# Antibody substitutions at the surface of a cobra phospholipase

The target was basic phospholipase A2 1 from Naja melanoleuca: NLYQFKNMIHCTVPNRPWWHFANYGCYCGRGGKGTPVDDLDRCCQIHDKCYDEAEKISGCWPYIKTYTYESCQGTLTCKDGGKCAASVCDCDRVAANCFARATYNDKNYNIDFNARCQ

The starting antibody Fv, with heavy (HC) and light (LC) chains each numbered sequentially, was: VH: QVQLQQSGPRLVRPSQTLSLTCAISGDSITSRYSSWSWIRQSPSRGLEWLGRTYLRVSWRNDYAVSVKSRITVNPDTSRNQFTLQLNSVTPEDTALYYCARMERESRLSGFAFHYWGQGTLVTVSS VL: QSALTQPASVSGSPGQSITISCTGTSSDIRDGVYLSWYQQHPDKAPKVLLYEVSLRPSGVSSRFSGSKSGNTASLTISGLQAEDQADYHCSSLTENFRTVFGGGTKLTVL

This is the structural model for those sequences.
């Protein structure tokens, strides 16, 4: 669920609050179109697509599904065997690690979505 | 601003199908950030969520276990509205029926019913 | 049958604080992700007071606060006012995007 994803972000990017990744570029947040503005935005695009694939699983709602994982004791590790929980957890794990590797460009926070994300 | 306008009959006979319509203005039924629900209220059961329809990759429906065998919620994208069909009604289906939109309050949080129709009191009796 | 249990009624005097409880299963409350509270005056549709346990929509007074512990969520109304007399409903968005409501609590302001 989103609480668990926020916790993963805290583990991999402890220097930034989670809301810095909630309104960034074209894909980090509620947006979902256009060319990603940088590598961090590309992490979000991949995460959006990952959620779209998980939603194809019957009764799977990625924002709500509670999964089981180990956090902040080393590597993020997903523990579920169920198809929905495992898929959503993997989406979030990959994204949190992707955020840790990407450069954060302050100029790409809160961009003009209608002008920049065609 | 979002508005939900309900219509449909107020009296339905037992064993018939209850049909209600909710017309949406100020938002699209195809919005990926919203879902469209029917909720009813009676003195004996309080608020009872019945089901929802929404578009993600494809149209999806979720129904309450108590009515799953009798309910259909259908979107109509051309008219920007959605309907409730509840089959084989009994007097226990007498209630005040609401349509409601559930949406995220912000980019990272939400899931509340901020917009409700005005309600339609439906009586099921002979 | 409500999936969430609330007291049928609570009462308080102007200026006091009151708390309304909402108890459910671990899947509905403890592990549940999106819990909301609604205020309903007579002959009106419900109005959201809190979402995500404790967040207030724009225009909702800071007198309304929420918390969750174990399988119980709580709505607290401080500085009770006459207009707070209404029905209060808790709701949870459960696994597989299903919604459950509490039975409702009638608040009387004495």
């Amino acid at each position: 669920n989103l609480y668990q994803f926020k916790n993963m972000i805290h583990c991999t990017v402890p220097n930034r609050p989670w809301w810095h990744f909630a309104n960034y570029g074209c894909y980090c947040g509620r947006g979902g179109k256009g060319t990603p503005v940088d590598d961090l935005d590309r992490c979000c695009q991949i995460h959006d697509k990952c959620y779209d694939e998980a939603e194809k699983i019957s009764g799977c709602w990625p924002y709500i599904k509670t999964y089981t994982y180990e956090s902040c004791q080393g590597t993020l590790t997903c523990k579920d065997g169920g198809k929905c929980a495992a898929s959503v957890c993997d989406c979030d794990r990959v994204a949190a690690n992707c955020f840790a590797r990407a450069t954060y460009n302050d100029k790409n926070y809160n961009i003009d979505f209608n002008a920049r994300c065609q | 601003q979002v508005q939900l306008q309900q219509s449909g009959p107020r009296l339905v006979r037992p064993s018939q199908t209850l049909s209600l319509t909710c017309a949406i203005s100020g938002d699209s039924i195809t919005s990926r950030y919203s879902s469209w629900s029917w909720i009813r209220q009676s003195p004996s059961r309080g608020l009872e969520w019945l089901g929802r329809t929404y578009l993600r990759v494809s149209w999806r429906n979720d129904y309450a276990v108590s009515v799953k065998s009798r309910i259909t919620v259908n979107p109509d994208t051309s008219r920007n509205q959605f309907t409730l069909q509840l089959n084989s009604v009994t007097p226990e289906d007498t209630a005040l029926y609401y349509c409601a939109r559930m949406e995220r309050e912000s980019r990272l949080s939400g899931f509340a019913f901020h917009y409700w129709g005005q309600g339609t009191l439906v009586t099921v009796s002979s | 049958q409500s999936a969430l249990t609330q007291p049928a009624s609570v009462s308080g005097s102007p200026g006091q604080s009151i708390t309304i409880s909402c108890t459910g299963t671990s899947s509905d409350i403890r592990d549940g992700v999106y819990l909301s509270w609604y205020q309903q005056h007579p002959d009106k549709a419900p109005k959201v007071l809190l979402y995500e346990v404790s967040l207030r929509p724009s225009g909702v007074s800071s007198r309304f606060s929420g918390s969750k512990s174990g399988n119980t969520a709580s709505l607290t109304i401080s500085g009770l006012q006459a207009e707070d007399q209404a029905d209060y409903h808790c709701s949870s968005l459960t696994e597989n995007f299903r919604t459950v409501f509490g039975g409702g609590t009638k608040l009387t302001v004495l």

All structures and outcomes here came from computational prediction, not from measurement.

## CDR-H3 and the light-chain contacts

The HC R107Y + HC S109T + HC S35I + LC V33E mutant's predicted grip was slightly tighter than the starting design's. In CDR-H3, HC R107 had only grazed target G29, whereas tyrosine lay against target F5, C28, G29, C44 and H47, hydrogen bonding to the histidine. LC E33 kept valine's contact with target Y3 and added a backbone hydrogen bond. HC I35 and T109 made no lasting contact. No substitution could be credited alone, and all four passed into the new parent.

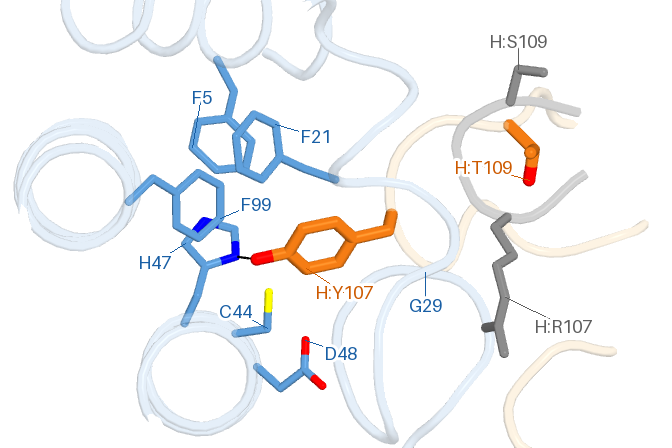
HC R107Y + HC S109T, with old side chains (gray) overlaid on the new pose (orange) and target residues including F5, C44 and H47 in blue. Each close-up shows one of several predicted models, with close polar atoms joined by dashes; the text follows the consensus of the predictions, so the two can differ.

HC R32N + HC R104Y + LC Y34M + LC E52W led to a loss of predicted affinity and was dropped. The pose shifted, and salt bridges from HC R32 to target D52 and from LC E52 to target K6 disappeared, as did LC Y34's hydrogen bond to the target Y63 backbone. New aromatic contacts, including HC Y104 with target W61 and LC W52 with target W18, apparently did not compensate.

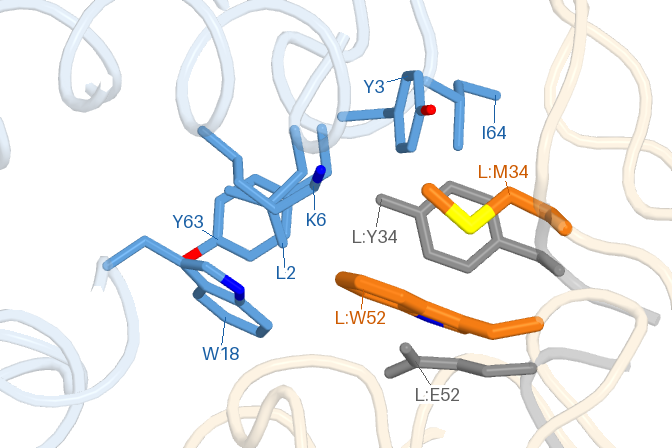
LC Y34M + LC E52W with target L2, Y3, K6, W18, Y63 and I64.

When LC E33F was introduced, the verdict for predicted binding was essentially no change, so glutamate stayed. This CDR-L1 residue gave up its backbone hydrogen bond to target Y3 and rested against target Y3 and K6, perhaps an even trade of polar for nonpolar contact.

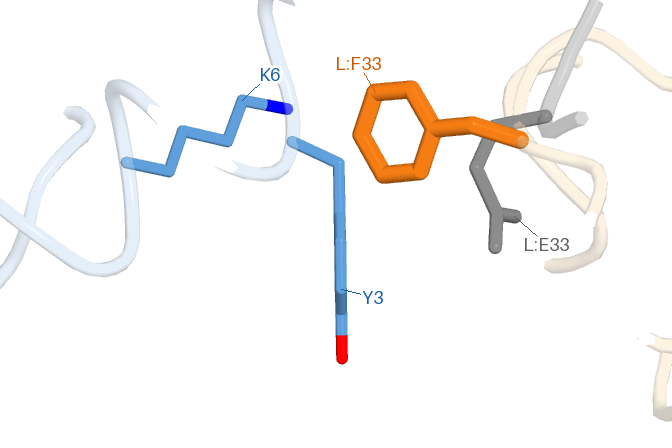
LC E33F with target Y3 and K6.

Carrying HC F111Y, the binder improved in predicted binding and became the parent. The ring's own contact with target Y63 actually faded, but HC R104 settled against that residue and LC Y34 gained a hydrogen bond to the target L2 backbone. The added hydroxyl may therefore have helped indirectly, by adjusting its neighbours.

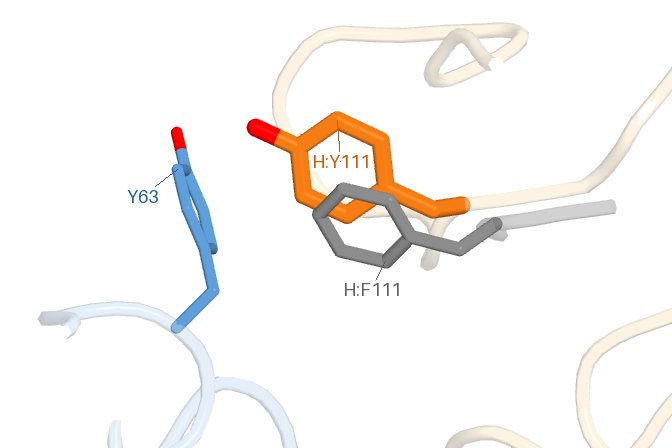
HC F111Y with target Y63.

## The pocket at target H47 and the base of CDR-H3

For HC Y107R + HC T109S + LC R30G + LC N96D, the computed call was worse, and the parent stood. HC R107 formed a salt bridge with target D48 and hydrogen bonds to the nearby backbone, while LC D96 met target W61. However, HC T109's contact with target W18 and LC R30's hydrogen bond to target T66 were lost. A richer polar network in the pocket did not ensure a better design.

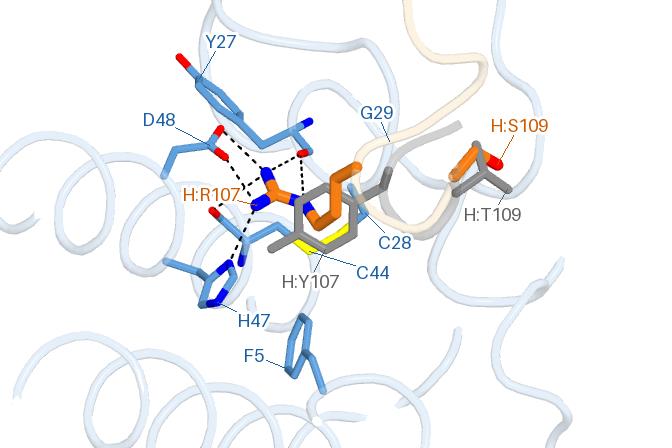
HC Y107R + HC T109S with target residues including Y27, C44, H47 and D48.

The HC Y107V mutant's modelled grip was about as tight as the parent's, and tyrosine was retained. Valine touched target Y51 instead of A22, C28, G29 and C44, and its side chain could not hydrogen bond to target H47. Gains elsewhere, including a salt bridge from HC R32 to target D48, may have offset this. The aromatic ring thus appeared dispensable.

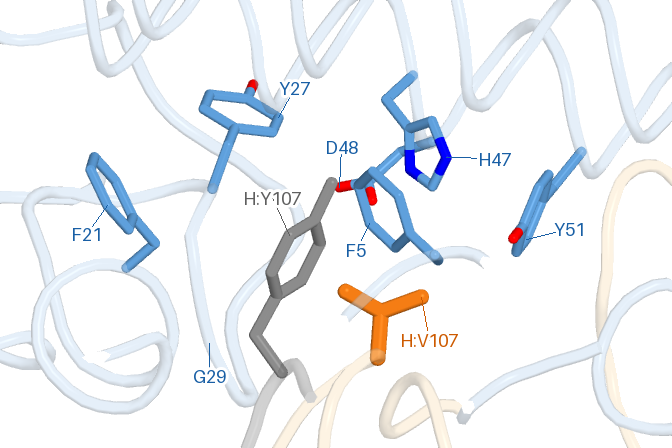
HC Y107V with target residues including G29, H47, D48 and Y51.

HC H114Y gave rough parity in predicted affinity and was not kept. Neither side chain at this end of CDR-H3 engaged the target. Other contacts rearranged without net effect: HC Y54 gained a hydrogen bond to target W61, while HC E103 lost its salt bridge to target R30.

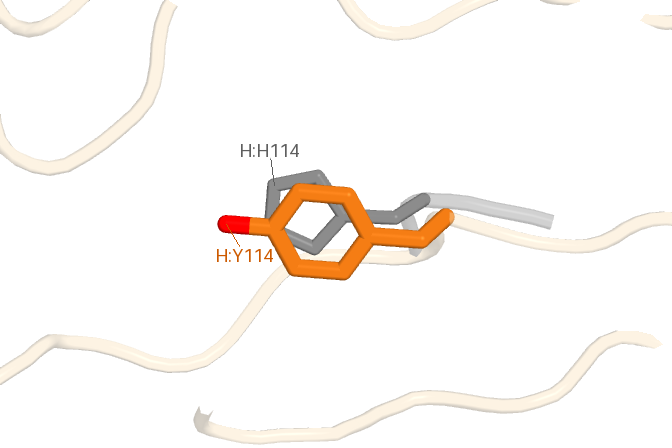
HC H114Y, with no target residue near enough to draw.

## The rim around target Y3, K6 and W61

With HC Y54M + LC E33F + LC E52Y + LC F97Y, the predicted verdict was severe impairment, and the mutant was discarded. In the parent, LC E52 had paired with target K6, and LC F97 had lain against target W61 and I64. Losing that charge pair was a plausible cost, but the mutant could not be placed reliably, so its contacts offered no explanation.

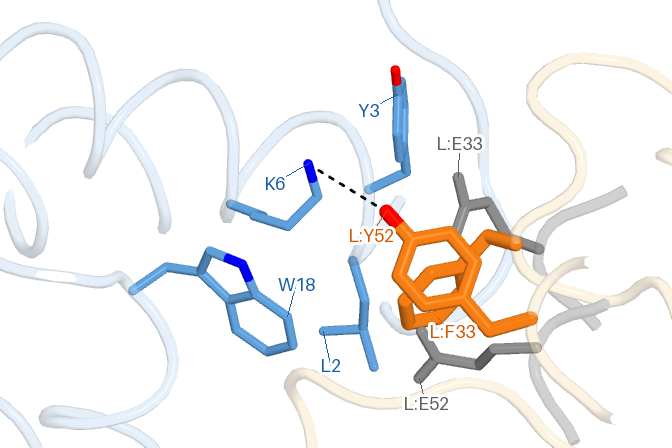
LC E52Y + LC E33F with target L2, Y3, K6 and W18.

Carrying HC S34V + HC V57S + LC R30G, the binder was about unchanged in predicted binding, and the parent remained. Hydrogen bonds from HC S34 to target R30 and from LC R30 to target T66 vanished, while HC position 57 still only brushed target K56. Either those bonds mattered little, or new contacts from HC Y54 and R60 to target W61 made up for them.

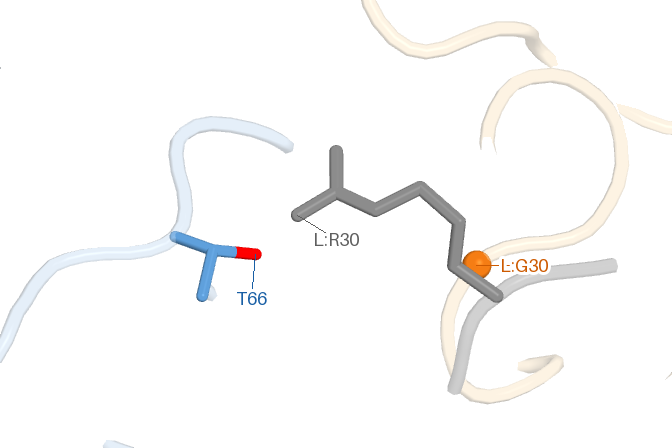
LC R30G with target T66.

For HC S34V + LC D28L + LC E33I + LC L55F, the computed call was slightly worse, and none was kept. LC I33 met target N1 instead of Y3, LC F55 reached target W18, and LC position 28 stayed out of contact. Hydrogen bonds from HC S34 to target R30 and from HC R104 to target Y63 were lost. Extra hydrophobic surface brought no net benefit here.

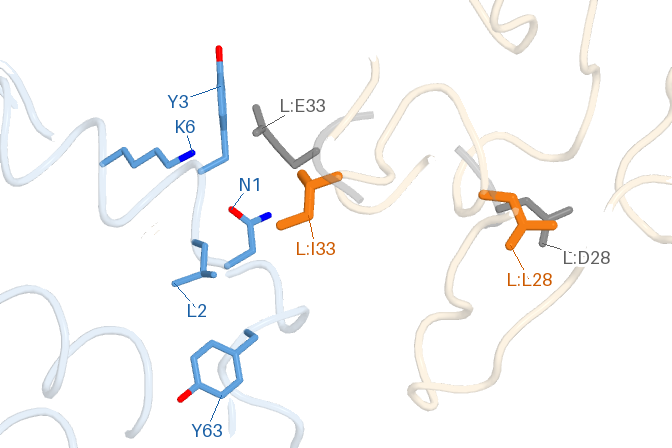
LC E33I + LC D28L with target N1, L2, Y3, K6 and Y63.

The LC Y34F mutant's expected grip was scarcely different from before, so tyrosine stayed. Removing the hydroxyl ended hydrogen bonds to the backbone of target L2 and Y63, but the ring still sat against target Y63 and I64. Ring packing may have been the main contribution, although new heavy-chain polar contacts could have masked a cost.

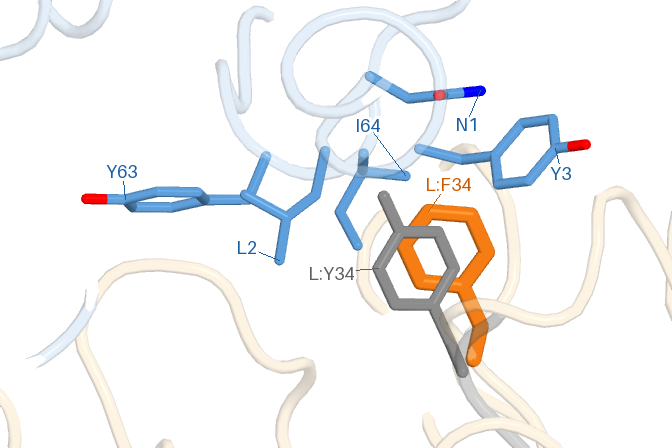
LC Y34F with target N1, L2, Y3, Y63 and I64.

HC S31N + HC L55Y + LC L93I produced a gain in predicted affinity and became the parent. The contacts did not explain it. HC N31 in CDR-H1 lost serine's faint contact with target R30, HC position 55 in CDR-H2 remained off the target, and LC I93 in CDR-L3 touched target I64 less than leucine had. An effect on loop shape was possible.

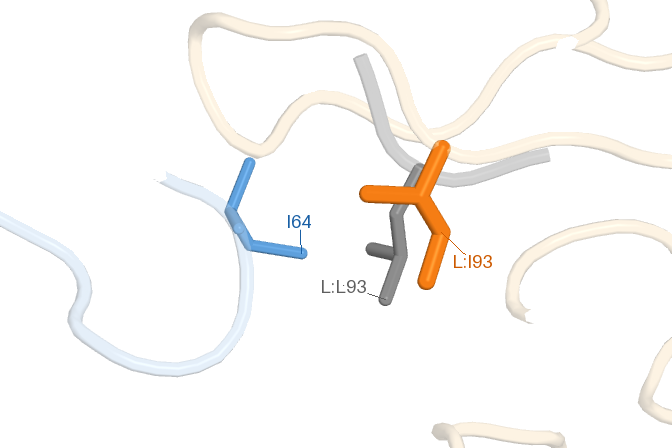
LC L93I with target I64.

When LC E33S was introduced, the predicted verdict was slight improvement, and serine joined the parent. Glutamate had contacted target L2 and Y3 and formed a salt bridge with target K6, whereas serine made no persistent contact. Meanwhile HC L108 gained contact with target K6, and HC Y111 with target Y63. A small side chain may have let CDR-H3 settle differently, a freedom that phenylalanine would not have offered.

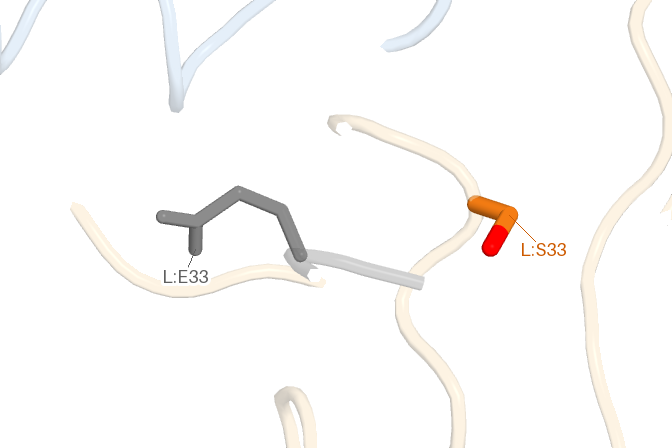
LC E33S, with the old binder overlaid on the new pose and no target residue near enough to draw.

## CDR-H3 between target Y63 and the pocket

Carrying HC R104S + HC S106G + HC Y111L + LC L55K, the binder was greatly impaired in predicted binding and was set aside. HC R104 and Y111 had both leaned on target Y63, while HC S106 had been marginal and LC L55 out of contact. Smaller side chains and a flexible glycine may have loosened CDR-H3, but no dependable model of the complex emerged to show this.

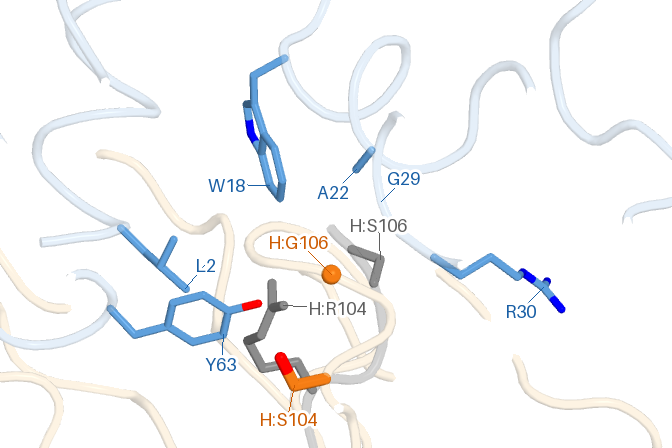
HC R104S + HC S106G with target residues including W18, A22 and Y63.

For HC R104M alone, the computed call was worse, so arginine stayed. Methionine preserved contact with target Y63 but not the hydrogen bond, and HC Y107 withdrew from target C28, G29 and C44. Earlier mutants had lost that bond without penalty, so arginine's value probably extended to how its charged tip positioned the loop.

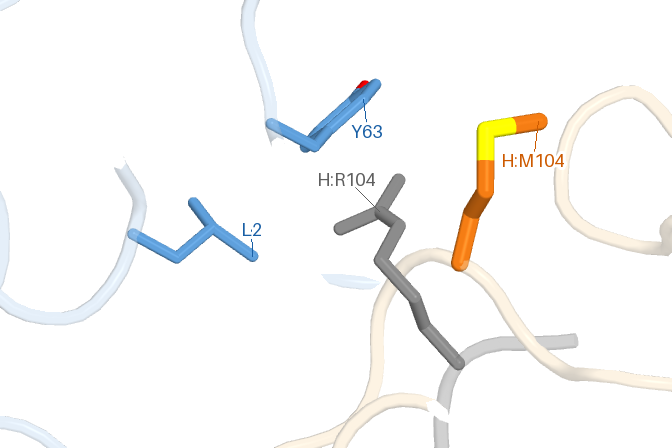
HC R104M with target L2 and Y63.

The HC E103G + HC Y107R + LC D28L + LC L55K mutant's predicted grip was far looser, and it was rejected. HC R107 again paired with target D48, HC G103 lost a marginal contact with target R30, and LC L28 stayed off the target. LC K55 brought a positive charge near target K6. Repulsion, loop flexibility and charge in the pocket could each have contributed.

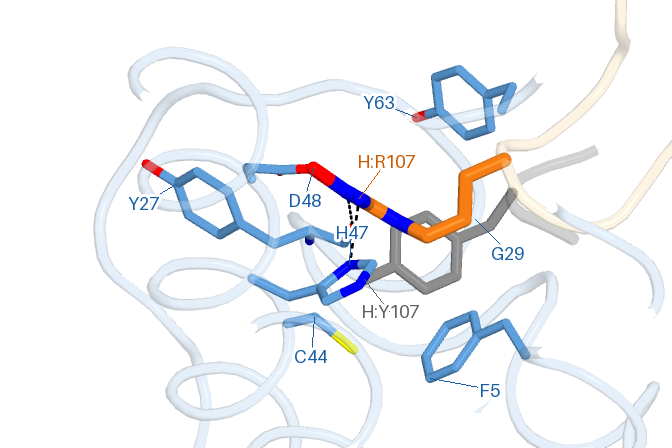
HC Y107R with target residues including F5, Y27, H47 and D48.

HC Y107R by itself caused a loss of predicted affinity, leaving tyrosine in place. Arginine kept a hydrogen bond to target H47 and added the salt bridge to target D48, but gave up contact with target A22, C28 and G29. Since valine had been tolerated, losing the ring was an unlikely sole cause. More plausibly, stripping water from a charged group cost more than its new bonds repaid.

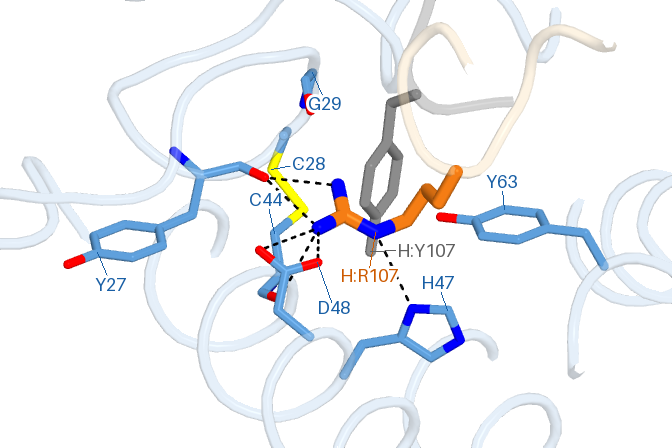
HC Y107R with target residues including C28, G29, C44, H47 and D48.

With HC R101D + HC Y111V + LC E95V, the predicted verdict was severe impairment, and the parent stood. HC D101 removed a positive charge near target R30, in principle a relief, but formed no lasting contact. HC V111 only skimmed target L2 and Y63 where tyrosine had covered Y63 and I64, and LC V95 lost faint contacts with target W61 and I64. The missing ring was a reasonable suspect, though its removal was never tested alone.

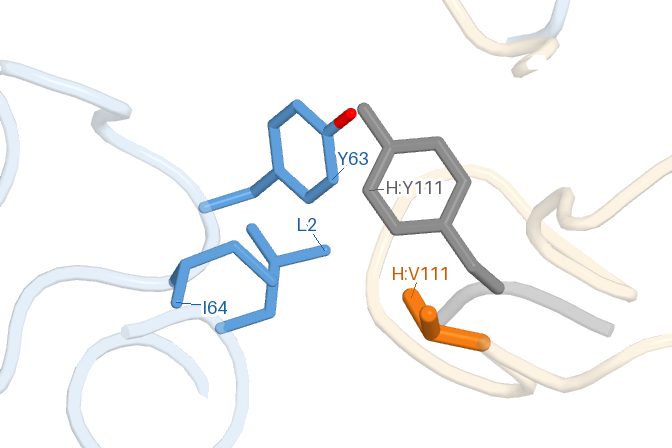
HC Y111V with target L2, Y63 and I64.

## The whole interface

The best design carried HC S31N + S35I + L55Y + R107Y + S109T + F111Y and LC V33S + L93I. It was predicted to bind far better than the start, with moderate confidence in its modelled interface.

Its sequence was: VH: QVQLQQSGPRLVRPSQTLSLTCAISGDSITNRYSIWSWIRQSPSRGLEWLGRTYYRVSWRNDYAVSVKSRITVNPDTSRNQFTLQLNSVTPEDTALYYCARMERESYLTGYAFHYWGQGTLVTVSS VL: QSALTQPASVSGSPGQSITISCTGTSSDIRDGSYLSWYQQHPDKAPKVLLYEVSLRPSGVSSRFSGSKSGNTASLTISGLQAEDQADYHCSSITENFRTVFGGGTKLTVL

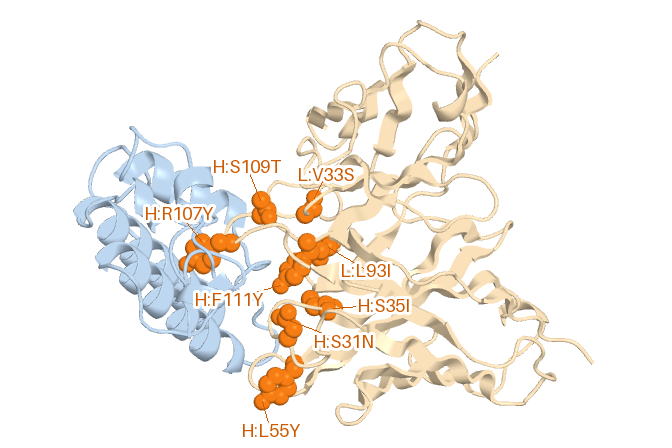
The final complex, with the target pale blue, the binder pale orange and side chains differing from the start as orange spheres.

CDR-H3 formed the core of the modelled interface. The predictions favored an uncharged residue at HC 107, tyrosine or valine, near target H47. Beside target Y63, they favored arginine over methionine at HC 104 and tyrosine over phenylalanine at HC 111. HC L108, never varied, occupied a hydrophobic patch that included target F5, I9, W18 and F21.

Around this core, the favored designs kept aromatic rings at LC 34 and 97 against target W61, Y63 and I64, with the LC 34 hydroxyl optional. The best also paired HC R32 with target D52, HC R56 with target E55 and LC E52 with target K6, although none of these charges was tested alone. At LC 33, a small serine was slightly preferred to glutamate.

The predictions argued against arginine at HC 107, despite its salt bridge. Less certainly, because the evidence came from combined substitutions, they also disfavored shrinking HC 111, replacing LC E52 with an aromatic residue, and placing lysine at LC 55 near target K6.